Substitutions in an antibody Fv designed against ParE

The target was the plasmid stabilization system protein ParE from Parapedobacter.

Target sequence: MSLEIHYTPKAKKSLQFLHAFITEKFGKRPADKFIREAEKTILLLKEQPYLFKKSELGEHIRLGLISRYTSFLYEVTNTRIILHFFWDNRQEPFYD

Starting Fv, numbered sequentially along its heavy (H:) and light (L:) chains: VH: EVQLVESGGGLVQPKGSLKLSCAASGFTFSDFPMNWVRQAPGKGLEWVARIEPKFENYVTYYADSVKDRFTISRDDSQSMLYLQMNNLKTEDTAMYYCVRDYDSYWGQGTSVTVSS VL: DIQMTQSPASLSASVGETVTITCRASGNIDEDLAWFQQKQGKSPQLLVYNAYSLTDGVPSRFSGSGSGTQYSLKINSLQPEDFGSYYCQHDDPERWTFGGGTKLEIK

Backbone model:
Amino acid sequence: MSLEIHYTPKAKKSLQFLHAFITEKFGKRPADKFIREAEKTILLLKEQPYLFKKSELGEHIRLGLISRYTSFLYEVTNTRIILHFFWDNRQEPFYD
Amino acid sequence: EVQLVESGGGLVQPKGSLKLSCAASGFTFSDFPMNWVRQAPGKGLEWVARIEPKFENYVTYYADSVKDRFTISRDDSQSMLYLQMNNLKTEDTAMYYCVRDYDSYWGQGTSVTVSS
Amino acid sequence: DIQMTQSPASLSASVGETVTITCRASGNIDEDLAWFQQKQGKSPQLLVYNAYSLTDGVPSRFSGSGSGTQYSLKINSLQPEDFGSYYCQHDDPERWTFGGGTKLEIK
């Protein structure tokens, strides 16, 4: 039984930002590869929602891996897989 | 514009040593993995070695054919990639290319001939 | 370690013909495959990455396809500038593996 995939506004923005960041810093080839790998991972997640381990960031938050550089946070509800945020470990830290 | 310029090739006798250099410009060299790829005259491409950027702690990888004889290294402050080649064999005769990963940008190559 | 088997080793064709070059991996490489063109006396140039994506500036007569262990480069309506050598490459962070190459010659 497949759960519905839901992207939060922050997840959508971070995904767009990552593609632009990777393109600018490392080139279009790795940026396009990131999108392809993300799509494959999310499809796999529909079949295996608990594939990735729980995150230390919250009781219901899980840490998903797309590649050696890119990760995302998500949670599983009774009806949805909620994608919260994507990042690349090579980007500069964010500050408030 | 991105440029990769190899140098240091030449004629060397078997069991000799040679150090190749690759001068990089037009990009932030320290952010990119770097490779050496070689091509023997009239033959195909053969990957030789790779060195990761600082983010990956400069981890190195080698083809089995050159392991323990060749050493890849980099100097990020000078934007230079190196290949130290020791105990050279005639089968090491090739054009040697400096190659930037993620997008596979290639230099023009430097020729190495190992002949007695 | 993944082995890449490229065929044919050589190919003769006329301008205007369509050709296909194939590359087989010894195990699933999950579309981490590139195609390079090398004109005589020049360094290789990236044509296709991620199995399907054309490098900027590459003519649309080039196309990549495949999945799993089987991949192809197709060149429609050959032009004089397309003759040269072609290589597939498995793009792995720990080891690059090239196919043996295909020399494309004018008939």

All structures and outcomes here were inferred from computational predictions rather than measured.

The first candidate was H:F32L/L:D56Y. H:Phe32, in CDR-H1, lay against the target's Phe26, while L:Asp56, in CDR-L2, only grazed its Lys28. With these substitutions, predicted affinity fell far below that of the starting design, which remained the current lead. The variant could not be placed reliably on the target, so neither substitution could be singled out as the cause.

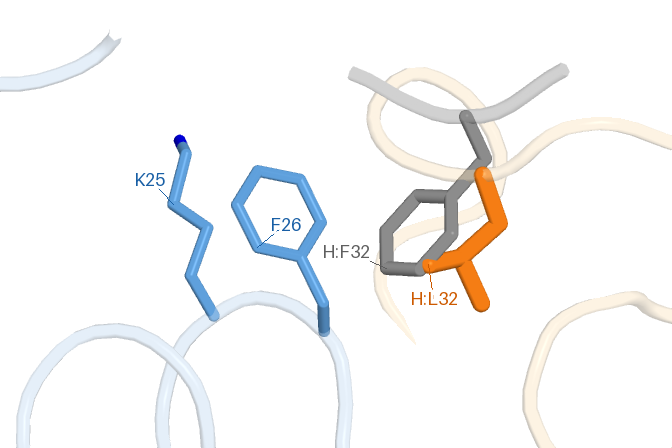
H:F32L near target Lys25 and Phe26, with the old side chain in gray, the new one in orange and target residues in blue. Each close-up shows one of several predicted models, with close polar atoms joined by dashes; the text follows the consensus of the predictions, so the two can differ.

H:D31Q/H:F32W changed the same phenylalanine along with H:Asp31, which formed a salt bridge with target Lys25. Their modelled effect was to weaken binding. The tryptophan still rested on target Phe26, but the glutamine only brushed Lys25 and Phe26. Losing the charge pair was a plausible cause, although the larger ring may also have fitted less well.

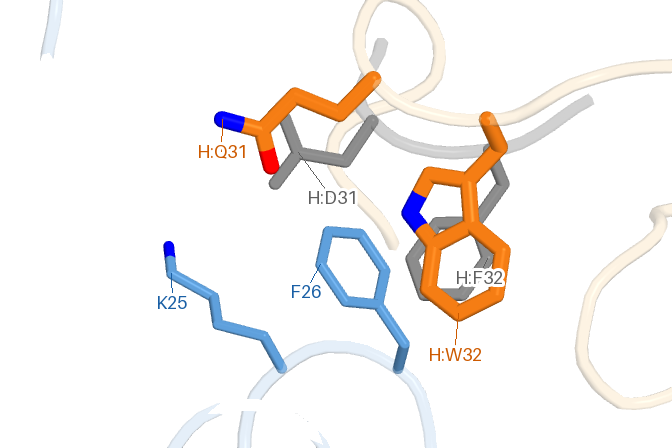
H:D31Q/H:F32W beside target Lys25 and Phe26.

L:Y49H/L:P93E altered two separate patches. The framework residue L:Tyr49 lay against target Arg29 and Asp32, hydrogen bonding to the latter, and L:Pro93 in CDR-L3 rested on target Arg68. Affinity was estimated to be higher than that of the starting design, and this candidate became the current lead. The histidine fitted against target Lys28, Arg29 and Asp32, while the glutamate formed salt bridges with Lys33 and Arg68. An acid between two basic side chains may have outweighed both its closeness to target Glu37 and the loss of salt bridges from L:Glu31 and L:Asp91, but neither substitution was tested alone.

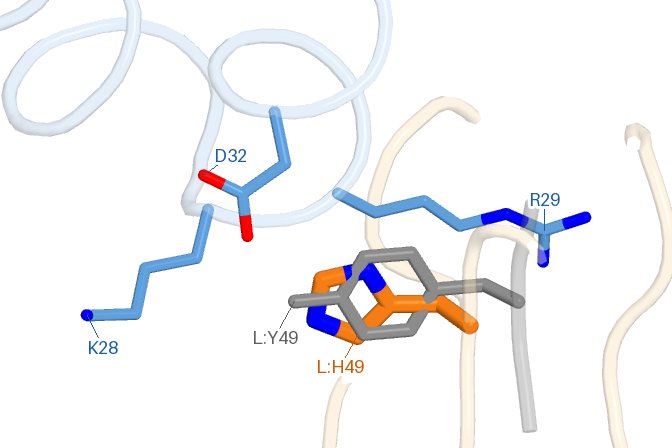
L:Y49H with target Lys28, Arg29 and Asp32.

H:D31I put a branched hydrocarbon in place of the aspartate paired with target Lys25. This variant was predicted to bind far less tightly than the current lead. Its placement was too uncertain for contacts to be read. Isoleucine cannot balance a lysine's charge, and together with the earlier glutamine result this suggested that the acid mattered.

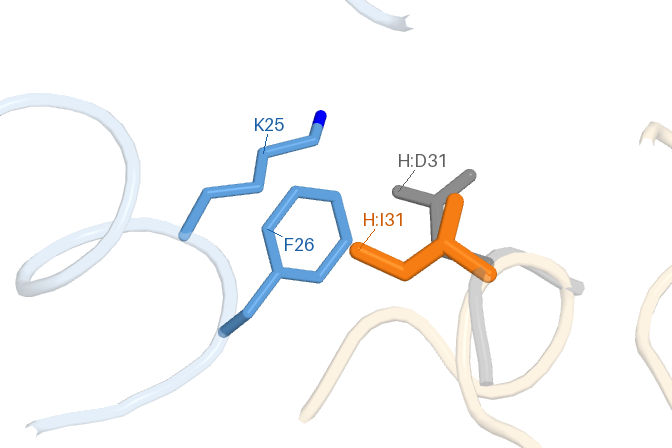
H:D31I laid onto the earlier design's pose, near target Lys25 and Phe26.

H:F32I replaced the ring that met target Phe26 with an aliphatic side chain. With this change, computed affinity fell. The isoleucine still touched Phe26, while H:Tyr102 lost its hydrogen bonds to target Tyr69 and Arg90. Hydrophobic contact alone seemed insufficient, perhaps because a flat ring of phenylalanine's size matched the target's ring more closely.

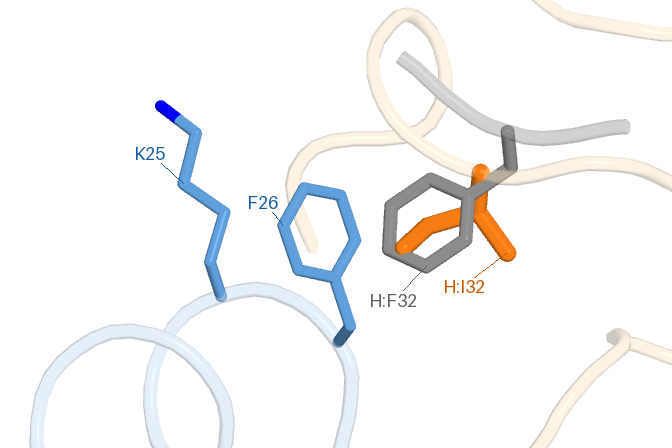
H:F32I beside target Lys25 and Phe26.

L:D30H/L:S53H introduced histidines into CDR-L1 and CDR-L2. L:Asp30 had a salt bridge with target Lys40 and a backbone hydrogen bond to Arg36, and L:Ser53 scarcely reached target Asp32. The pair left predicted binding about as it was and was not kept. L:His30 gave up the salt bridge but made backbone hydrogen bonds to Arg36 and Lys40, and L:His53 settled against target Asp32 with a hydrogen bond. Either the gains offset the loss or neither side chain contributed much.

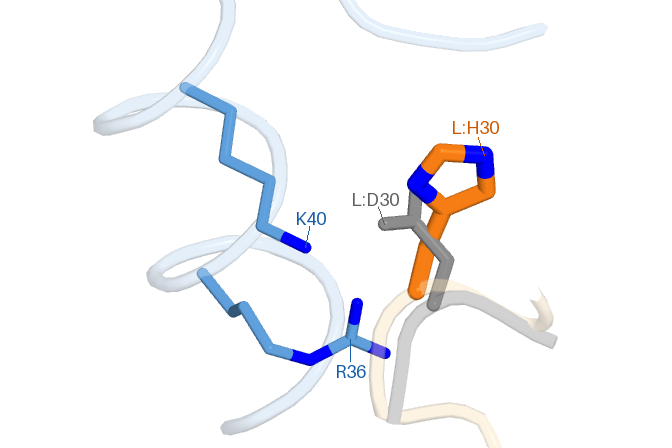
L:D30H with target Arg36 and Lys40.

L:H49A trimmed the histidine lying across target Lys28, Arg29 and Asp32 to a methyl group. The variant's affinity was estimated to be lower than the current lead's. Alanine kept only the contact with Arg29, which suggested that this framework position supplied useful binding surface and needed enough bulk to cover it.

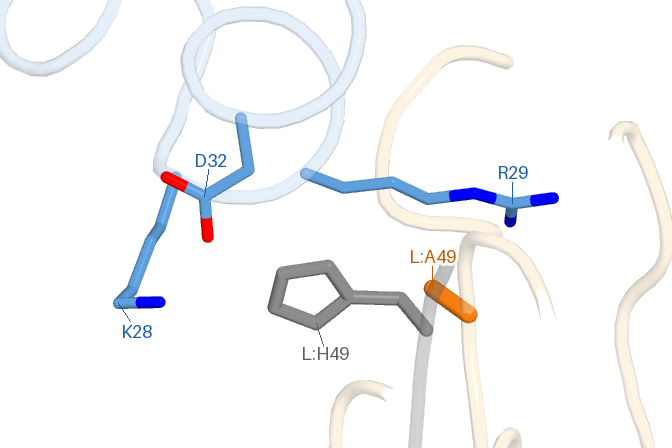
L:H49A with target Lys28, Arg29 and Asp32.

L:A34F enlarged a CDR-L1 alanine that just reached target Arg29. This candidate was predicted to bind much less tightly than the current lead. The ring pressed against Arg29, which gained a salt bridge with H:Asp101 but lost hydrogen bonds with H:Ser104 and L:Gln89. L:His49 also lost contact with target Asp32. The added bulk probably disturbed the polar site where both chains held the arginine, at a cost the new contacts did not repay.

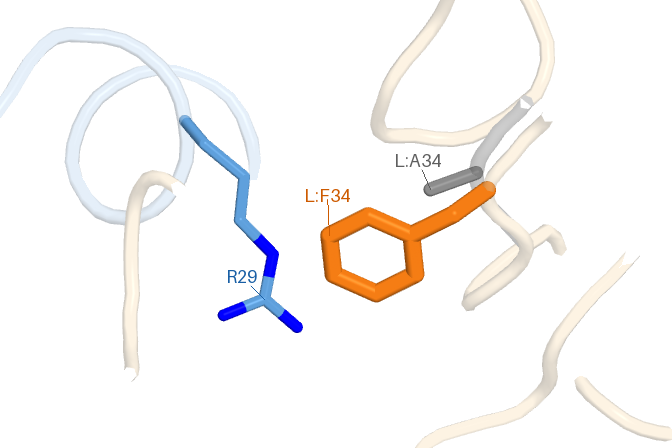
L:A34F next to target Arg29.

H:E52F replaced a CDR-H2 glutamate that formed a salt bridge with target Arg68. With this substitution, predicted affinity rose, and the candidate became the current lead. The phenylalanine only skimmed target Arg68 and Tyr69, so its own contacts explained little. However, H:Arg50 no longer sat close to the like-charged Arg68, and H:Glu56 now lay against Tyr69 and hydrogen bonded to it. Reduced repulsion and a better-seated loop may have accounted for the gain, which came even though H:Tyr102 lost its hydrogen bonds to target Tyr69 and Arg90.

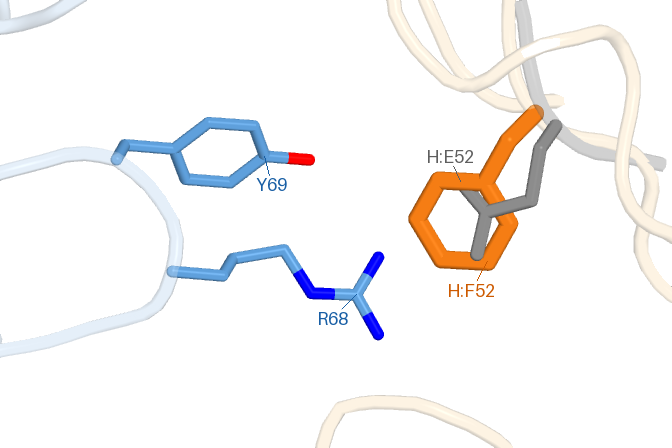
H:E52F beside target Arg68 and Tyr69.

L:H49R put a long, positive side chain where histidine met target Lys28, Arg29 and Asp32. Its computed effect was to weaken binding greatly. The Fv took up a different pose, in which the new arginine paired with target Glu37. Repulsion from Lys28 and Arg29, or simple crowding, probably made the original arrangement unfavorable.

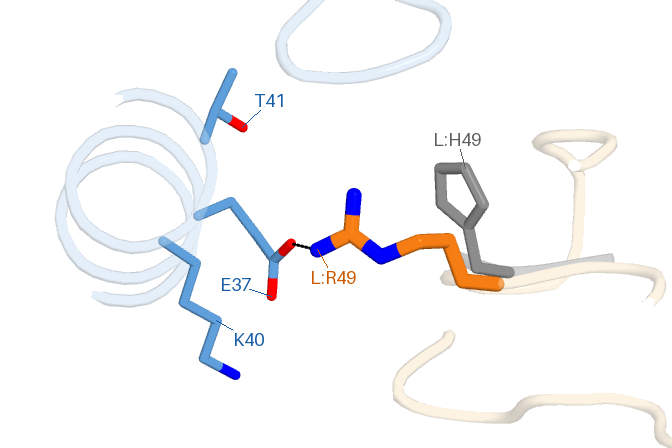
L:H49R with target Glu37, Lys40 and Thr41, the old binder laid onto the new pose.

H:S104T added a methyl group to a CDR-H3 serine that by then made only light contact with target Arg29. Estimated affinity exceeded that of the current lead, and the substitution was carried forward. Threonine touched Arg29 just as lightly, but neighboring H:Asp103 now nestled against that arginine, and L:Glu93 against target Lys33, while H:Asp31 and L:Asp32 lost some packing. The benefit was probably indirect, with the branched side chain steadying the loop.

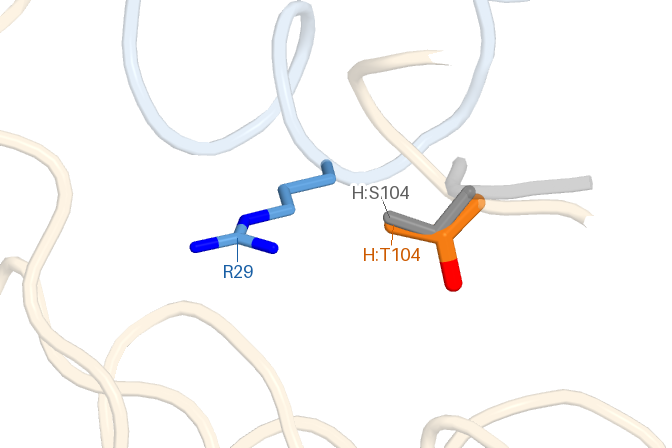
H:S104T next to target Arg29.

L:D91S removed a CDR-L3 acid that only grazed target Arg29. The variant was expected to bind less tightly than the current lead. Serine made marginal contact with target Arg29 and Lys33, and nearby L:Glu93 lost both its packing and its salt bridge with Lys33. H:Tyr102 regained its hydrogen bonds to target Tyr69 and Arg90, evidently without compensating. The aspartate may have helped position its loop or offset the positive charge of this patch.

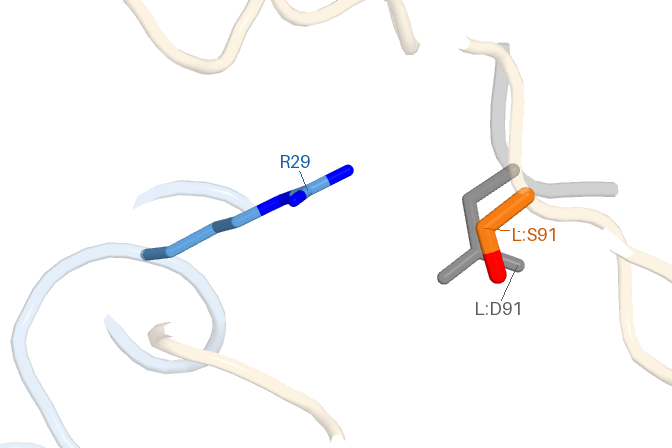
L:D91S next to target Arg29.

H:E56D shortened the CDR-H2 acid that lay against target Tyr69 and hydrogen bonded to it. Predicted affinity held steady, and the glutamate was retained. Aspartate made the same contacts, suggesting that either length could deliver a carboxylate to the tyrosine.

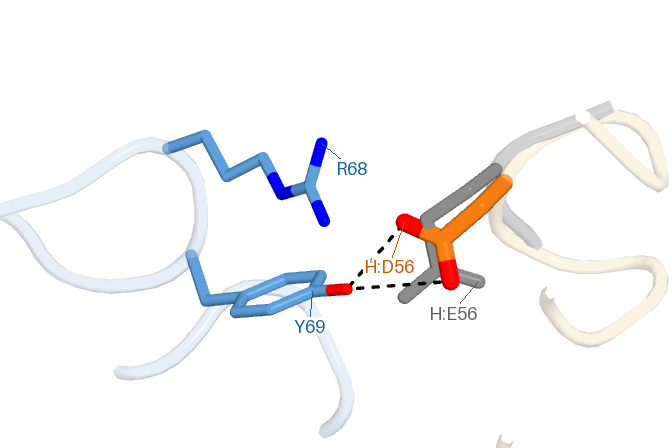
H:E56D beside target Arg68 and Tyr69.

L:S53R placed a positive charge where serine scarcely reached target Asp32. It left modelled binding essentially unchanged and was not adopted. The arginine also stayed at the fringe of that aspartate and formed no salt bridge, probably remaining mostly in solvent.

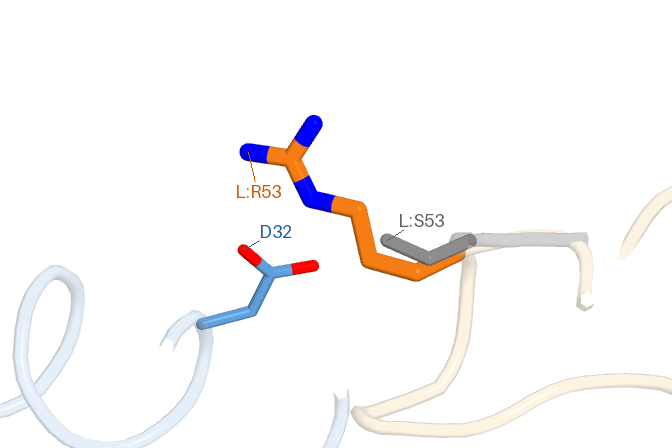
L:S53R near target Asp32.

L:D32N neutralized the CDR-L1 aspartate that formed salt bridges with target Lys33 and Arg36. Affinity was estimated to be close to that of the current lead, which stayed in place. Asparagine hydrogen bonded to both partners, so a polar group of this size and reach seemed to matter more than its charge.

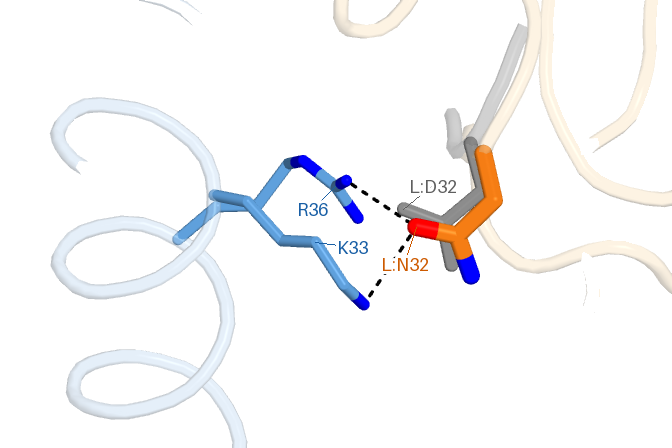
L:D32N with target Lys33 and Arg36.

L:E31P replaced the adjacent glutamate, which rested against target Arg36. This candidate was predicted to bind less tightly than the current lead. Proline kept that contact, but L:Asp30 traded its backbone hydrogen bond to Arg36 for a salt bridge, L:Asp32 lost its own bridge to Arg36, and L:Asn50 lost a hydrogen bond to the backbone of target Arg29. Proline's constrained backbone may have reshaped CDR-L1 enough to misalign its neighbors.

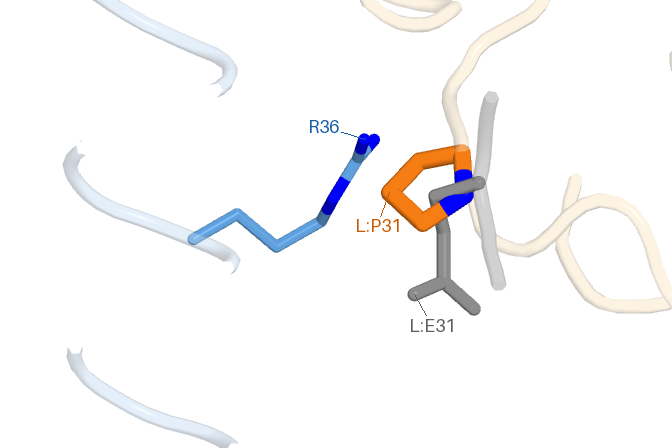
L:E31P next to target Arg36.

H:F32N/L:D32S put small polar residues in place of the ring on target Phe26 and the acid bridging target Lys33 and Arg36. With both changes, computed affinity dropped steeply. H:Asn32 hydrogen bonded to the backbone of target Lys25 but no longer covered Phe26, L:Ser32 hardly reached either basic residue, and L:His49 and L:Asn50 lost contacts too. The missing aromatic contact and serine's short reach could each have contributed, but their shares could not be separated.

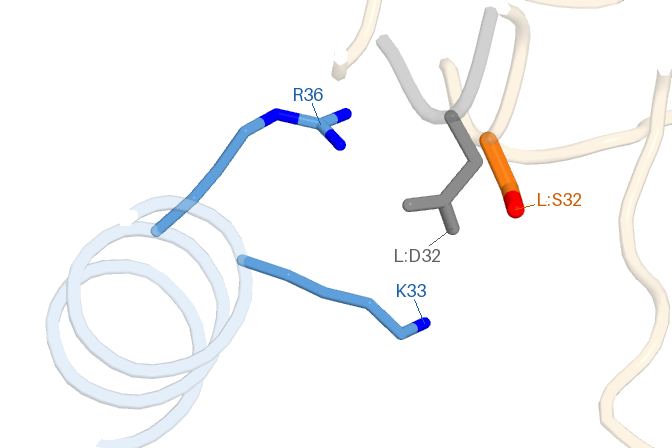
L:D32S with target Lys33 and Arg36.

The best design overall carried H:E52F/H:S104T/L:Y49H/L:P93E. It was predicted to bind far better than the starting Fv, and its interface was modelled with confidence.

Final sequence: VH: EVQLVESGGGLVQPKGSLKLSCAASGFTFSDFPMNWVRQAPGKGLEWVARIFPKFENYVTYYADSVKDRFTISRDDSQSMLYLQMNNLKTEDTAMYYCVRDYDTYWGQGTSVTVSS VL: DIQMTQSPASLSASVGETVTITCRASGNIDEDLAWFQQKQGKSPQLLVHNAYSLTDGVPSRFSGSGSGTQYSLKINSLQPEDFGSYYCQHDDEERWTFGGGTKLEIK

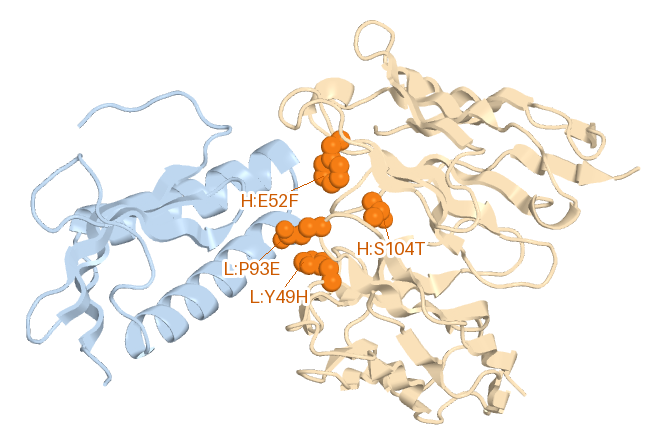
The whole final complex, with the target in pale blue, the binder in pale orange and the side chains that differ from the start as orange spheres.

The predictions favored a binder that met this largely basic face of ParE with acidic and neutral polar side chains, and its aromatic residues with rings. On the heavy chain, that meant H:Asp31 opposite target Lys25 and H:Phe32 on Phe26, since every candidate that changed either fared worse. H:Phe55 on target Tyr69, Asn89 and Arg90, H:Tyr102 on Phe26 and Pro30, and H:Asp103 along Gly27 to Arg29 also carried the interface, though none was varied. H:Phe52 and H:Thr104 were preferred, apparently for their effects on neighbors, and H:56 accepted either acid.

On the light chain, the predictions favored L:His49 across target Lys28, Arg29 and Asp32 in combination with L:Glu93 at Lys33, supported by L:Asp91. L:Asn50 and L:Gln89 added hydrogen bonds to target Arg29, L:32 could reach target Lys33 and Arg36 with either aspartate or asparagine, and L:53 appeared tolerant. The changes to avoid, on these predictions, were alanine or arginine at L:49, serine at L:91, proline at L:31, and a bulky ring at L:34, where target Arg29 seemed to need room between the two chains.